User: The target is a bacterial type II secretion system protein GspG C-terminal domain-containing protein.

Target sequence: MKMKQLALALLLISSLTACKAAEDAQKTIEEGAKLTTGQIDRAKVLSDLTQITGALATYRMQNEKYPDSLKDLNLSLNYPQDLEYDAKTGNVRSKTFPDL

Starting antibody Fv: VH: QVQLTESGPGLVAPSQSLSITCTVSGFSLTKYFVHWVRQPPGKGLEWLVVIASNGGAAYNSALKSRLSISKDNSKSQVFLKMNSLQTDDTAMYYCARDLIMDYWGQGTTLTVSS VL: DIELTQSPATLSVTPGDSVSLSCRASQSLRFLLHWYQQKSHESPRLLIKYAYIPESGIPSRFSGSGSGTDFTLSINSVETEDFGMYFCQQNIGLEATFGGGTKLEIK

Folding the sequences together gives this model.
Amino acid sequence: MKMKQLALALLLISSLTACKAAEDAQKTIEEGAKLTTGQIDRAKVLSDLTQITGALATYRMQNEKYPDSLKDLNLSLNYPQDLEYDAKTGNVRSKTFPDL
Amino acid sequence: QVQLTESGPGLVAPSQSLSITCTVSGFSLTKYFVHWVRQPPGKGLEWLVVIASNGGAAYNSALKSRLSISKDNSKSQVFLKMNSLQTDDTAMYYCARDLIMDYWGQGTTLTVSS
Amino acid sequence: DIELTQSPATLSVTPGDSVSLSCRASQSLRFLLHWYQQKSHESPRLLIKYAYIPESGIPSRFSGSGSGTDFTLSINSVETEDFGMYFCQQNIGLEATFGGGTKLEIK
């Protein structure tokens, strides 16, 4: 086999491998994005909101103010990134399920 | 097993003070809220007061001047006091556990009568 | 103060009927509305918390719906043990308020 033919074969194999890796990375990113957006569970959001509501009520009665951050409640939440919190009013809402 | 039991004087004269006790078992007063709720005969439920796990309290604003709540965590007891009793304070008095009242006592009857 | 208005005041039904009990609030409660059952000579019993969530041990024929100012307790196929009083309750602030109740009675 000529050295030019071997070099061309190695270049083609290397190029195909890079394309496959890029395709796999893009599918992983797309599946991760779909999983994040397509699997926010309403029941789990409601569970988060009810836990937070109880913890905020306790914190407010103990401290005569709401916490500066939901992190101060030390809760294990399903979707903390889906929540909007107003420390002045104690209001918490889901971005995905604003009707809750 | 979670249990709440109310105890009180049963009969009290007008203008006197009510003192009733909620004795709890199966949970700690350092971790749970306790409410007092009353029900006049044949009528609906009226919320009176809540005491938080740390001892802070919130009162029915219409009755706040006559009510006080306290507790003794070591005895598992919550105490309700109501001053200046009137005949329309006659009711069944319940204590109930937690922010959402998931367990209720059997109630104790208070009659305010001459 | 937040007022809760329950309707109808009395609901007469035959066992096996499906029914809806209404609770309306004078201002938005979001999901902070709870339902209680009280049978004759008994203490109240929590049925549905946070508008939608059945308490442990509550039969599946009970369900809650609504948000904001309008809430409904539904009983699918009423059983004889379901007759009694039903109260809604809110706790959006530090003070709680109960509705006036709906009496569910046999027709």

Every structure and binding outcome here comes from a prediction, with nothing measured.

The first design makes L:R30Y and L:Y50F (numbering is sequential per chain; H: is heavy, L: is light, and target residues have no prefix). What happens?

Expert: L:R30 hydrogen-bonds to the backbone of V92 and L100 and lies against the like-charged R93, while L:Y50 rests on T50. Predicted affinity decreases sharply. The antibody can no longer be placed reliably, so there are no new contacts to interpret and neither edit can be singled out. The starting Fv remains the template.

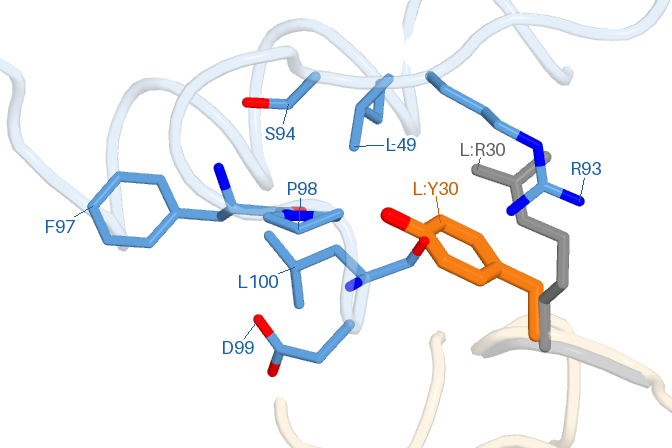
L:R30Y overlaid on the earlier pose near R93 and L100, with the old side chain gray, the new one orange and target residues blue. Dashes in these pictures mark polar contacts in a single prediction; some don't hold up in repeat predictions, and the text doesn't count them.

User: What about L:A96H?

Expert: L:A96, in CDR-L3, has no consistent contact with the target. The design scores level with the template, and the edit is dropped. Histidine finds no partner either, while H:L99 loses A57 and L:R30 parts from R93.

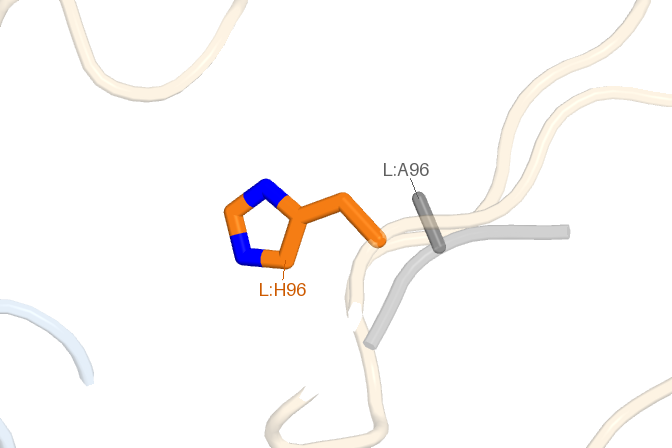
L:A96H, with no target residue near enough to draw.

User: And H:G56N with H:A58Y?

Expert: Both small CDR-H2 residues only graze M61. This design outperforms the template in silico and replaces it. H:N56 hydrogen-bonds to the Q62 backbone, and H:Y58 lies against M61 while bonding to its backbone. The pose shifts: H:F33 reaches Q62, H:A52 loosens from M61, and L:R30 loses its R93 contact and L100 bond. The larger side chains probably help by reaching unused backbone groups at the helix end, though their shares cannot be separated.

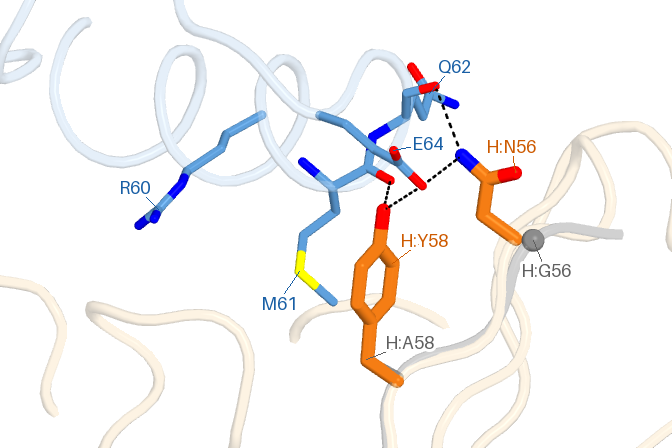
H:A58Y and H:G56N near R60, M61, Q62 and E64, with the old binder overlaid on the new pose.

User: How does L:Y50Q do?

Expert: L:Y50 now lies across T50 and G54. Predicted affinity is essentially unchanged, so the tyrosine stays. Glutamine hydrogen-bonds to the T50 backbone, which may make up for the lost ring contacts.

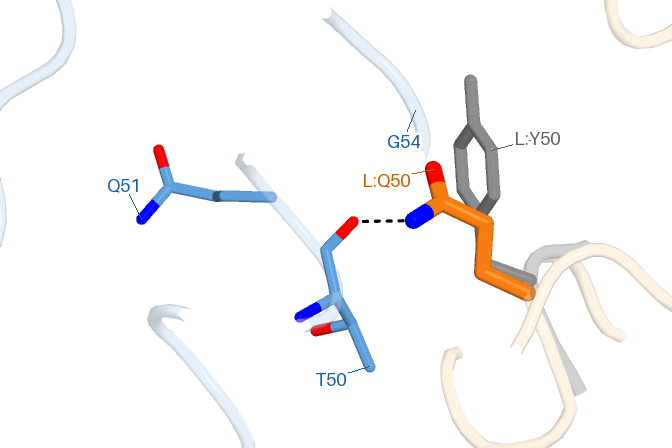
L:Y50Q beside T50, Q51 and G54.

User: Next come H:A52T, H:Y58F and L:Y50G together.

Expert: H:A52 brushes M61, H:Y58 touches it and bonds to its backbone, and L:Y50 covers T50 and G54. The combination scores below the template and is set aside. H:T52 and H:F58 both contact M61, but phenylalanine lacks the hydroxyl for the backbone bond, and L:G50 hardly reaches T50. Either loss could contribute, since glycine offers nothing in place of the ring.

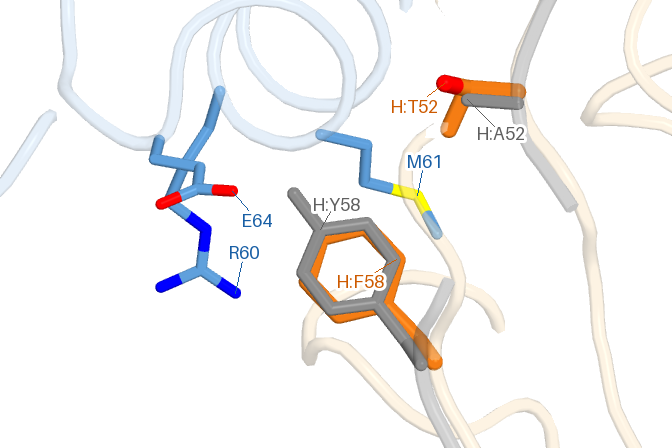
H:Y58F and H:A52T near R60, M61 and E64.

User: What does L:I92F do?

Expert: L:I92, in CDR-L3, has only a glancing contact with R60. The edit is expected to enhance affinity and joins the template. Phenylalanine is just as marginal against R60, so although the gain belongs to this one edit, the contacts do not explain it.

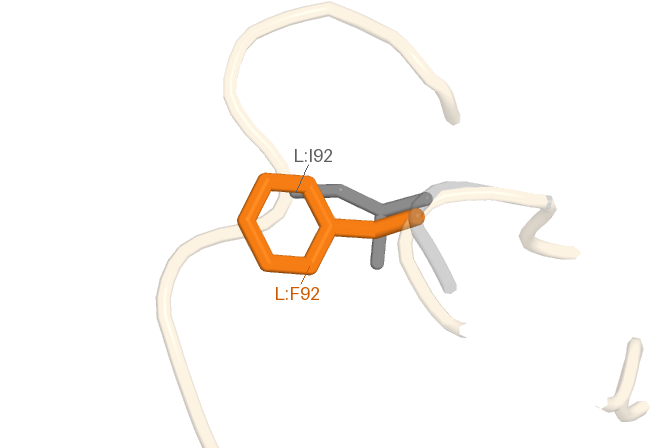
L:I92F, with no target residue close enough to show.

User: What if L:A96H is made on this template?

Expert: L:A96 still sits clear of the target. The design performs about the same in silico, and alanine is kept. This time histidine reaches M61, and H:L99 picks up T58, so added contact does not necessarily bring a predicted gain.

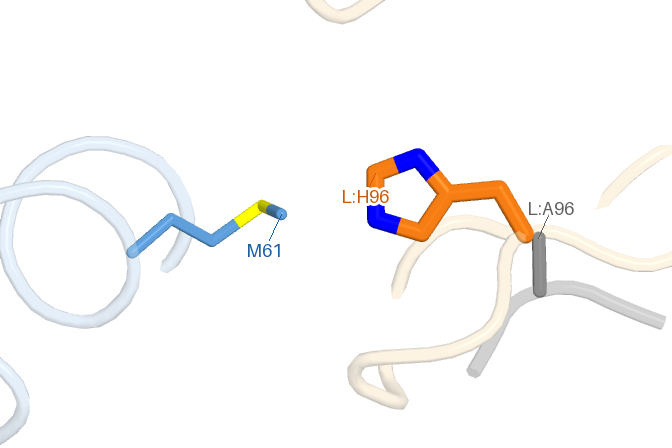
L:A96H next to M61.

User: And H:K31S?

Expert: H:K31, in CDR-H1, has no lasting partner on the target. Predicted affinity holds steady, and the template stands. Serine has no partner either, which suggests that neither the length nor the charge of the lysine matters much here.

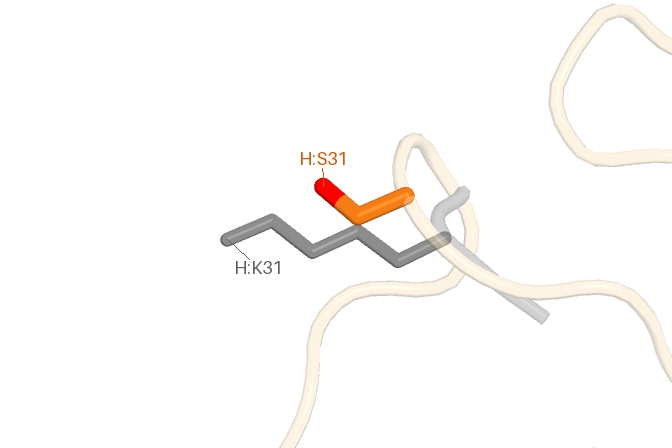
H:K31S, with no target residue within drawing range.

User: How about H:S53Q with L:Y52L?

Expert: H:S53 hydrogen-bonds to Q62. L:Y52 leans on L46 and bonds both to that residue's backbone and to T50. The pair underperforms in silico and is not carried forward. H:Q53 still touches Q62 and L:L52 still touches L46, but those hydrogen bonds are gone. H:F33 also loses Q62, while L:F31 gains T50. Giving up polar bonds is a plausible cost, though it cannot be assigned to one edit.

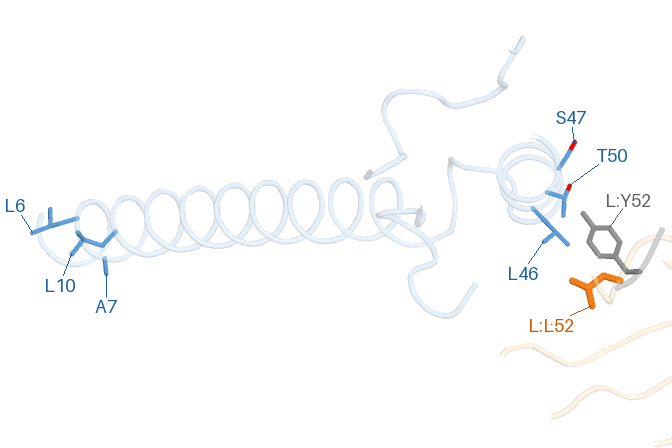
L:Y52L among target residues including L46, S47 and T50.

User: What happens with L:N91G?

Expert: L:N91, in CDR-L3, skims A57. This edit is expected to reduce affinity, so asparagine stays. Glycine has no stable contact, and nearby loops change: L:F31 loses L46, L:Y50 loses G54, and L:Y52 loses its bond to the L46 backbone. H:L99 gains G54, and L:R30 approaches the positive R93. In this template, the asparagine may help hold the light-chain loops in position.

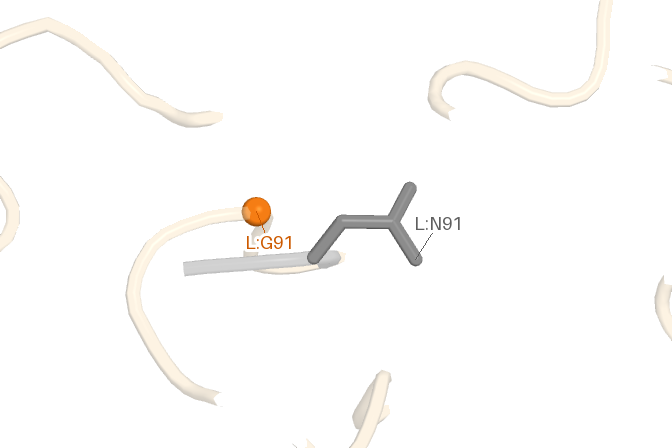
L:N91G, with no target residue near enough to appear.

User: The next design combines H:I100T, L:R30Q and L:L32A.

Expert: H:I100, in CDR-H3, does not engage the target. In the current template's CDR-L1, L:R30 bonds to the backbone of V92 and L100, and L:L32 contacts T53 and A57. Predicted affinity increases, and this becomes the template.

L:Q30 keeps the V92 bond and settles against the target's N91, L:A32 only grazes T53, and H:T100 remains out of contact. L:F31 gains T50 and T53 and H:L99 gains M61, although L:Y52 loses its hydrogen bonds. The smaller alanine may give L:F31 room against the helix, and glutamine removes a positive charge from the vicinity of R93, but no edit is tested alone.

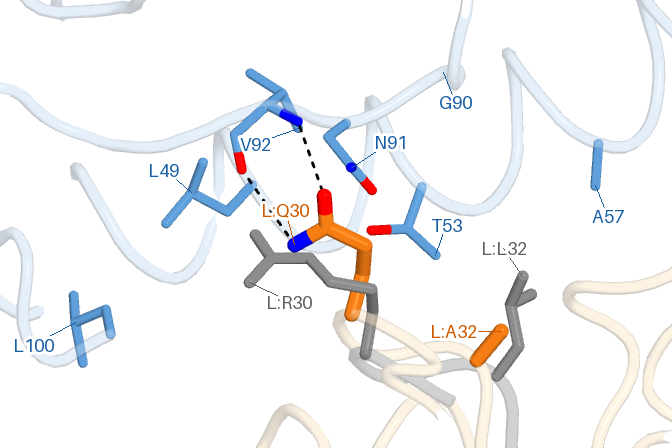
L:R30Q and L:L32A with target residues including T53, A57, N91, V92 and L100.

User: What about H:S53Y with H:Y58F?

Expert: H:S53 bonds to Q62, and H:Y58 holds M61 through ring contact and a backbone bond. The design scores on a par with the template and is not adopted. H:F58 keeps the contact but loses the bond. H:Y53 lies against T58 and Q62, its backbone and that of H:N54 bond to Q62, and H:V50 reaches M61. These gains may offset the missing hydroxyl, or the hydroxyl may matter little.

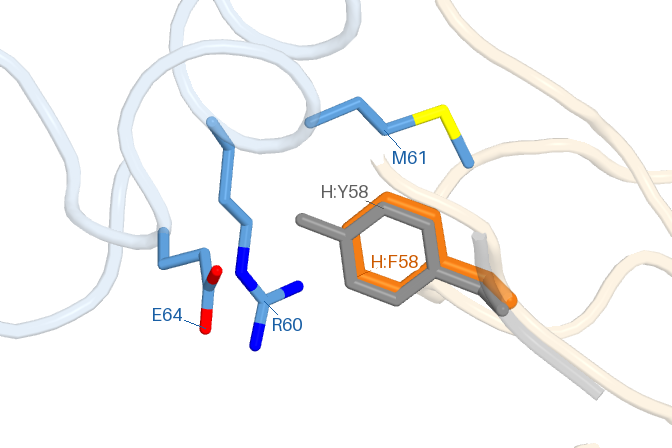
H:Y58F beside R60, M61 and E64.

User: And L:L29I together with L:N91G?

Expert: L:L29, in CDR-L1, makes no regular contact, and L:N91 lightly touches A57. There is no appreciable change in predicted affinity, so the template is retained. L:I29 stays off the target, L:G91 still skims A57, and L:Q30 gains a hydrogen bond to the target's N91. The earlier cost of L:N91G does not recur, perhaps because the remodelled CDR-L1 depends less on the asparagine, or because L:L29I compensates.

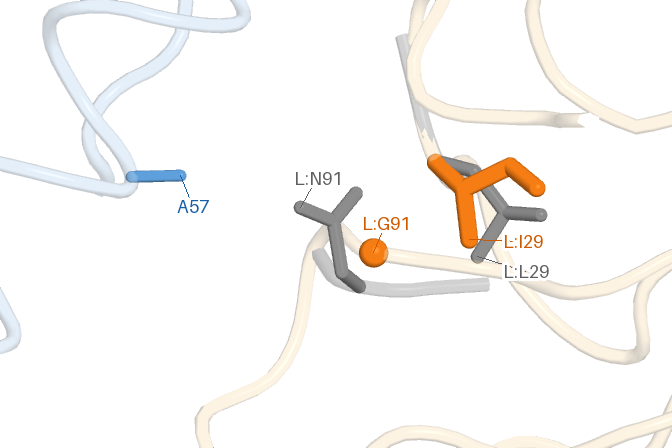
L:N91G and L:L29I, shown with A57.

User: How do H:A52T and L:P54L fare?

Expert: Neither H:A52 nor L:P54 touches the target consistently in this template. The design roughly matches it in silico, and neither edit is kept. H:T52 meets M61, while L:L54 remains uninvolved. Q62 gains a bond to the H:N54 backbone but loses its bond to H:S53, which looks like an even trade.

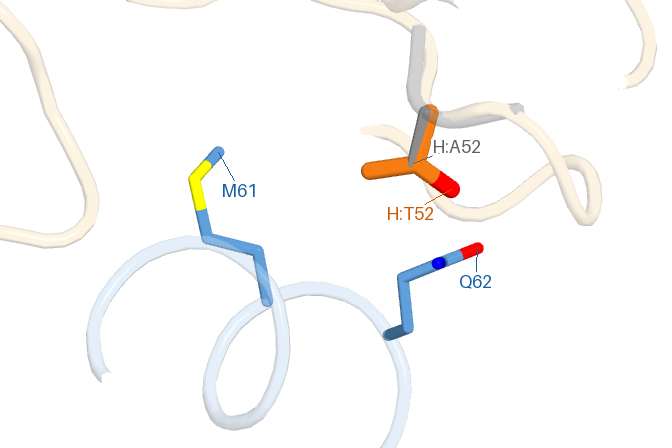
H:A52T near M61 and Q62, with the old binder superposed on the new pose.

User: What does H:A52T do alone?

Expert: H:A52 again starts without a firm contact. Predicted affinity stays about where it is, as does the template. The M61 contact and the exchange of Q62 bonds both reappear, so they follow from the threonine, and L:P54L seems to add little.

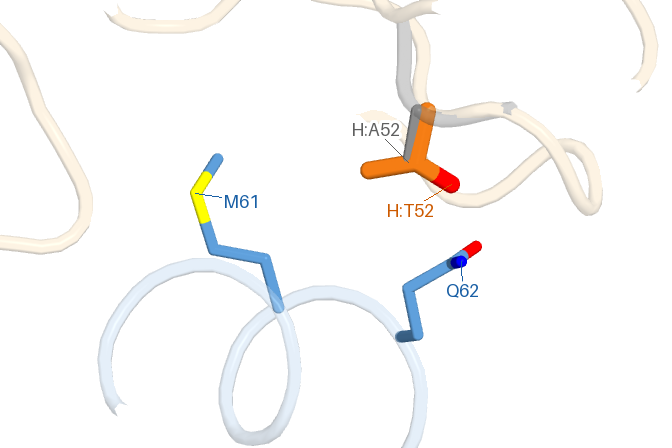
H:A52T alongside M61 and Q62.

User: And L:L29I alone?

Expert: L:L29 lies outside the contact surface. The design scores about even with the template and is left aside. Isoleucine also stays off the target, so this swap between similar hydrophobic side chains probably leaves the interface undisturbed.

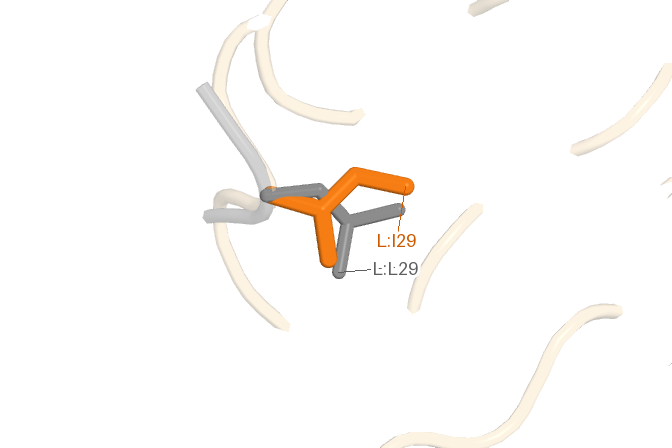
L:L29I, with no target residue close enough to include.

User: Which design is best overall?

Expert: It is the one carrying H:G56N, H:A58Y, H:I100T, L:R30Q, L:L32A and L:I92F. It scores far above the starting Fv, and its interface is predicted with confidence.

Final sequence: VH: QVQLTESGPGLVAPSQSLSITCTVSGFSLTKYFVHWVRQPPGKGLEWLVVIASNGNAYYNSALKSRLSISKDNSKSQVFLKMNSLQTDDTAMYYCARDLTMDYWGQGTTLTVSS VL: DIELTQSPATLSVTPGDSVSLSCRASQSLQFALHWYQQKSHESPRLLIKYAYIPESGIPSRFSGSGSGTDFTLSINSVETEDFGMYFCQQNFGLEATFGGGTKLEIK

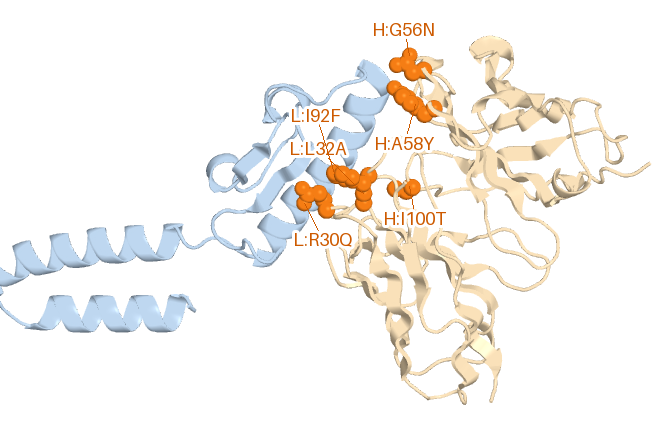
The final complex, with the target pale blue, the binder pale orange and side chains that differ from the start as orange spheres.

User: What does this target want from a binder?

Expert: The predictions favor covering the helical stretch from L46 to Q62 with aromatic and aliphatic side chains, and hydrogen-bonding to the backbone at its end. H:F33, H:Y58, H:L99 and L:L94 surround M61, while the polar H:S53, H:N54 and H:N56 bond to Q62. Asparagine and tyrosine at H:56 and H:58 are together preferred over glycine and alanine.

At the other end of the stretch, L:F31, L:Y50, L:Y52 and L:I53 cover the face from L46 to G54. L:50 accepts either tyrosine's ring or glutamine's hydrogen bond. A neutral L:Q30 bonding to the V92 backbone, a small L:A32 and H:T100 are favored as a set, and L:F92 is favored for reasons the contacts do not reveal.

The predictions argue most strongly against L:R30Y with L:Y50F. They also disfavor glycine at L:50 combined with H:A52T and H:Y58F, and the pairing of H:S53Q with L:Y52L, both of which strip existing interactions. Glycine at L:91 is a risk that depends on its surroundings, and further contact with M61 from H:52 or L:96 brings no predicted benefit.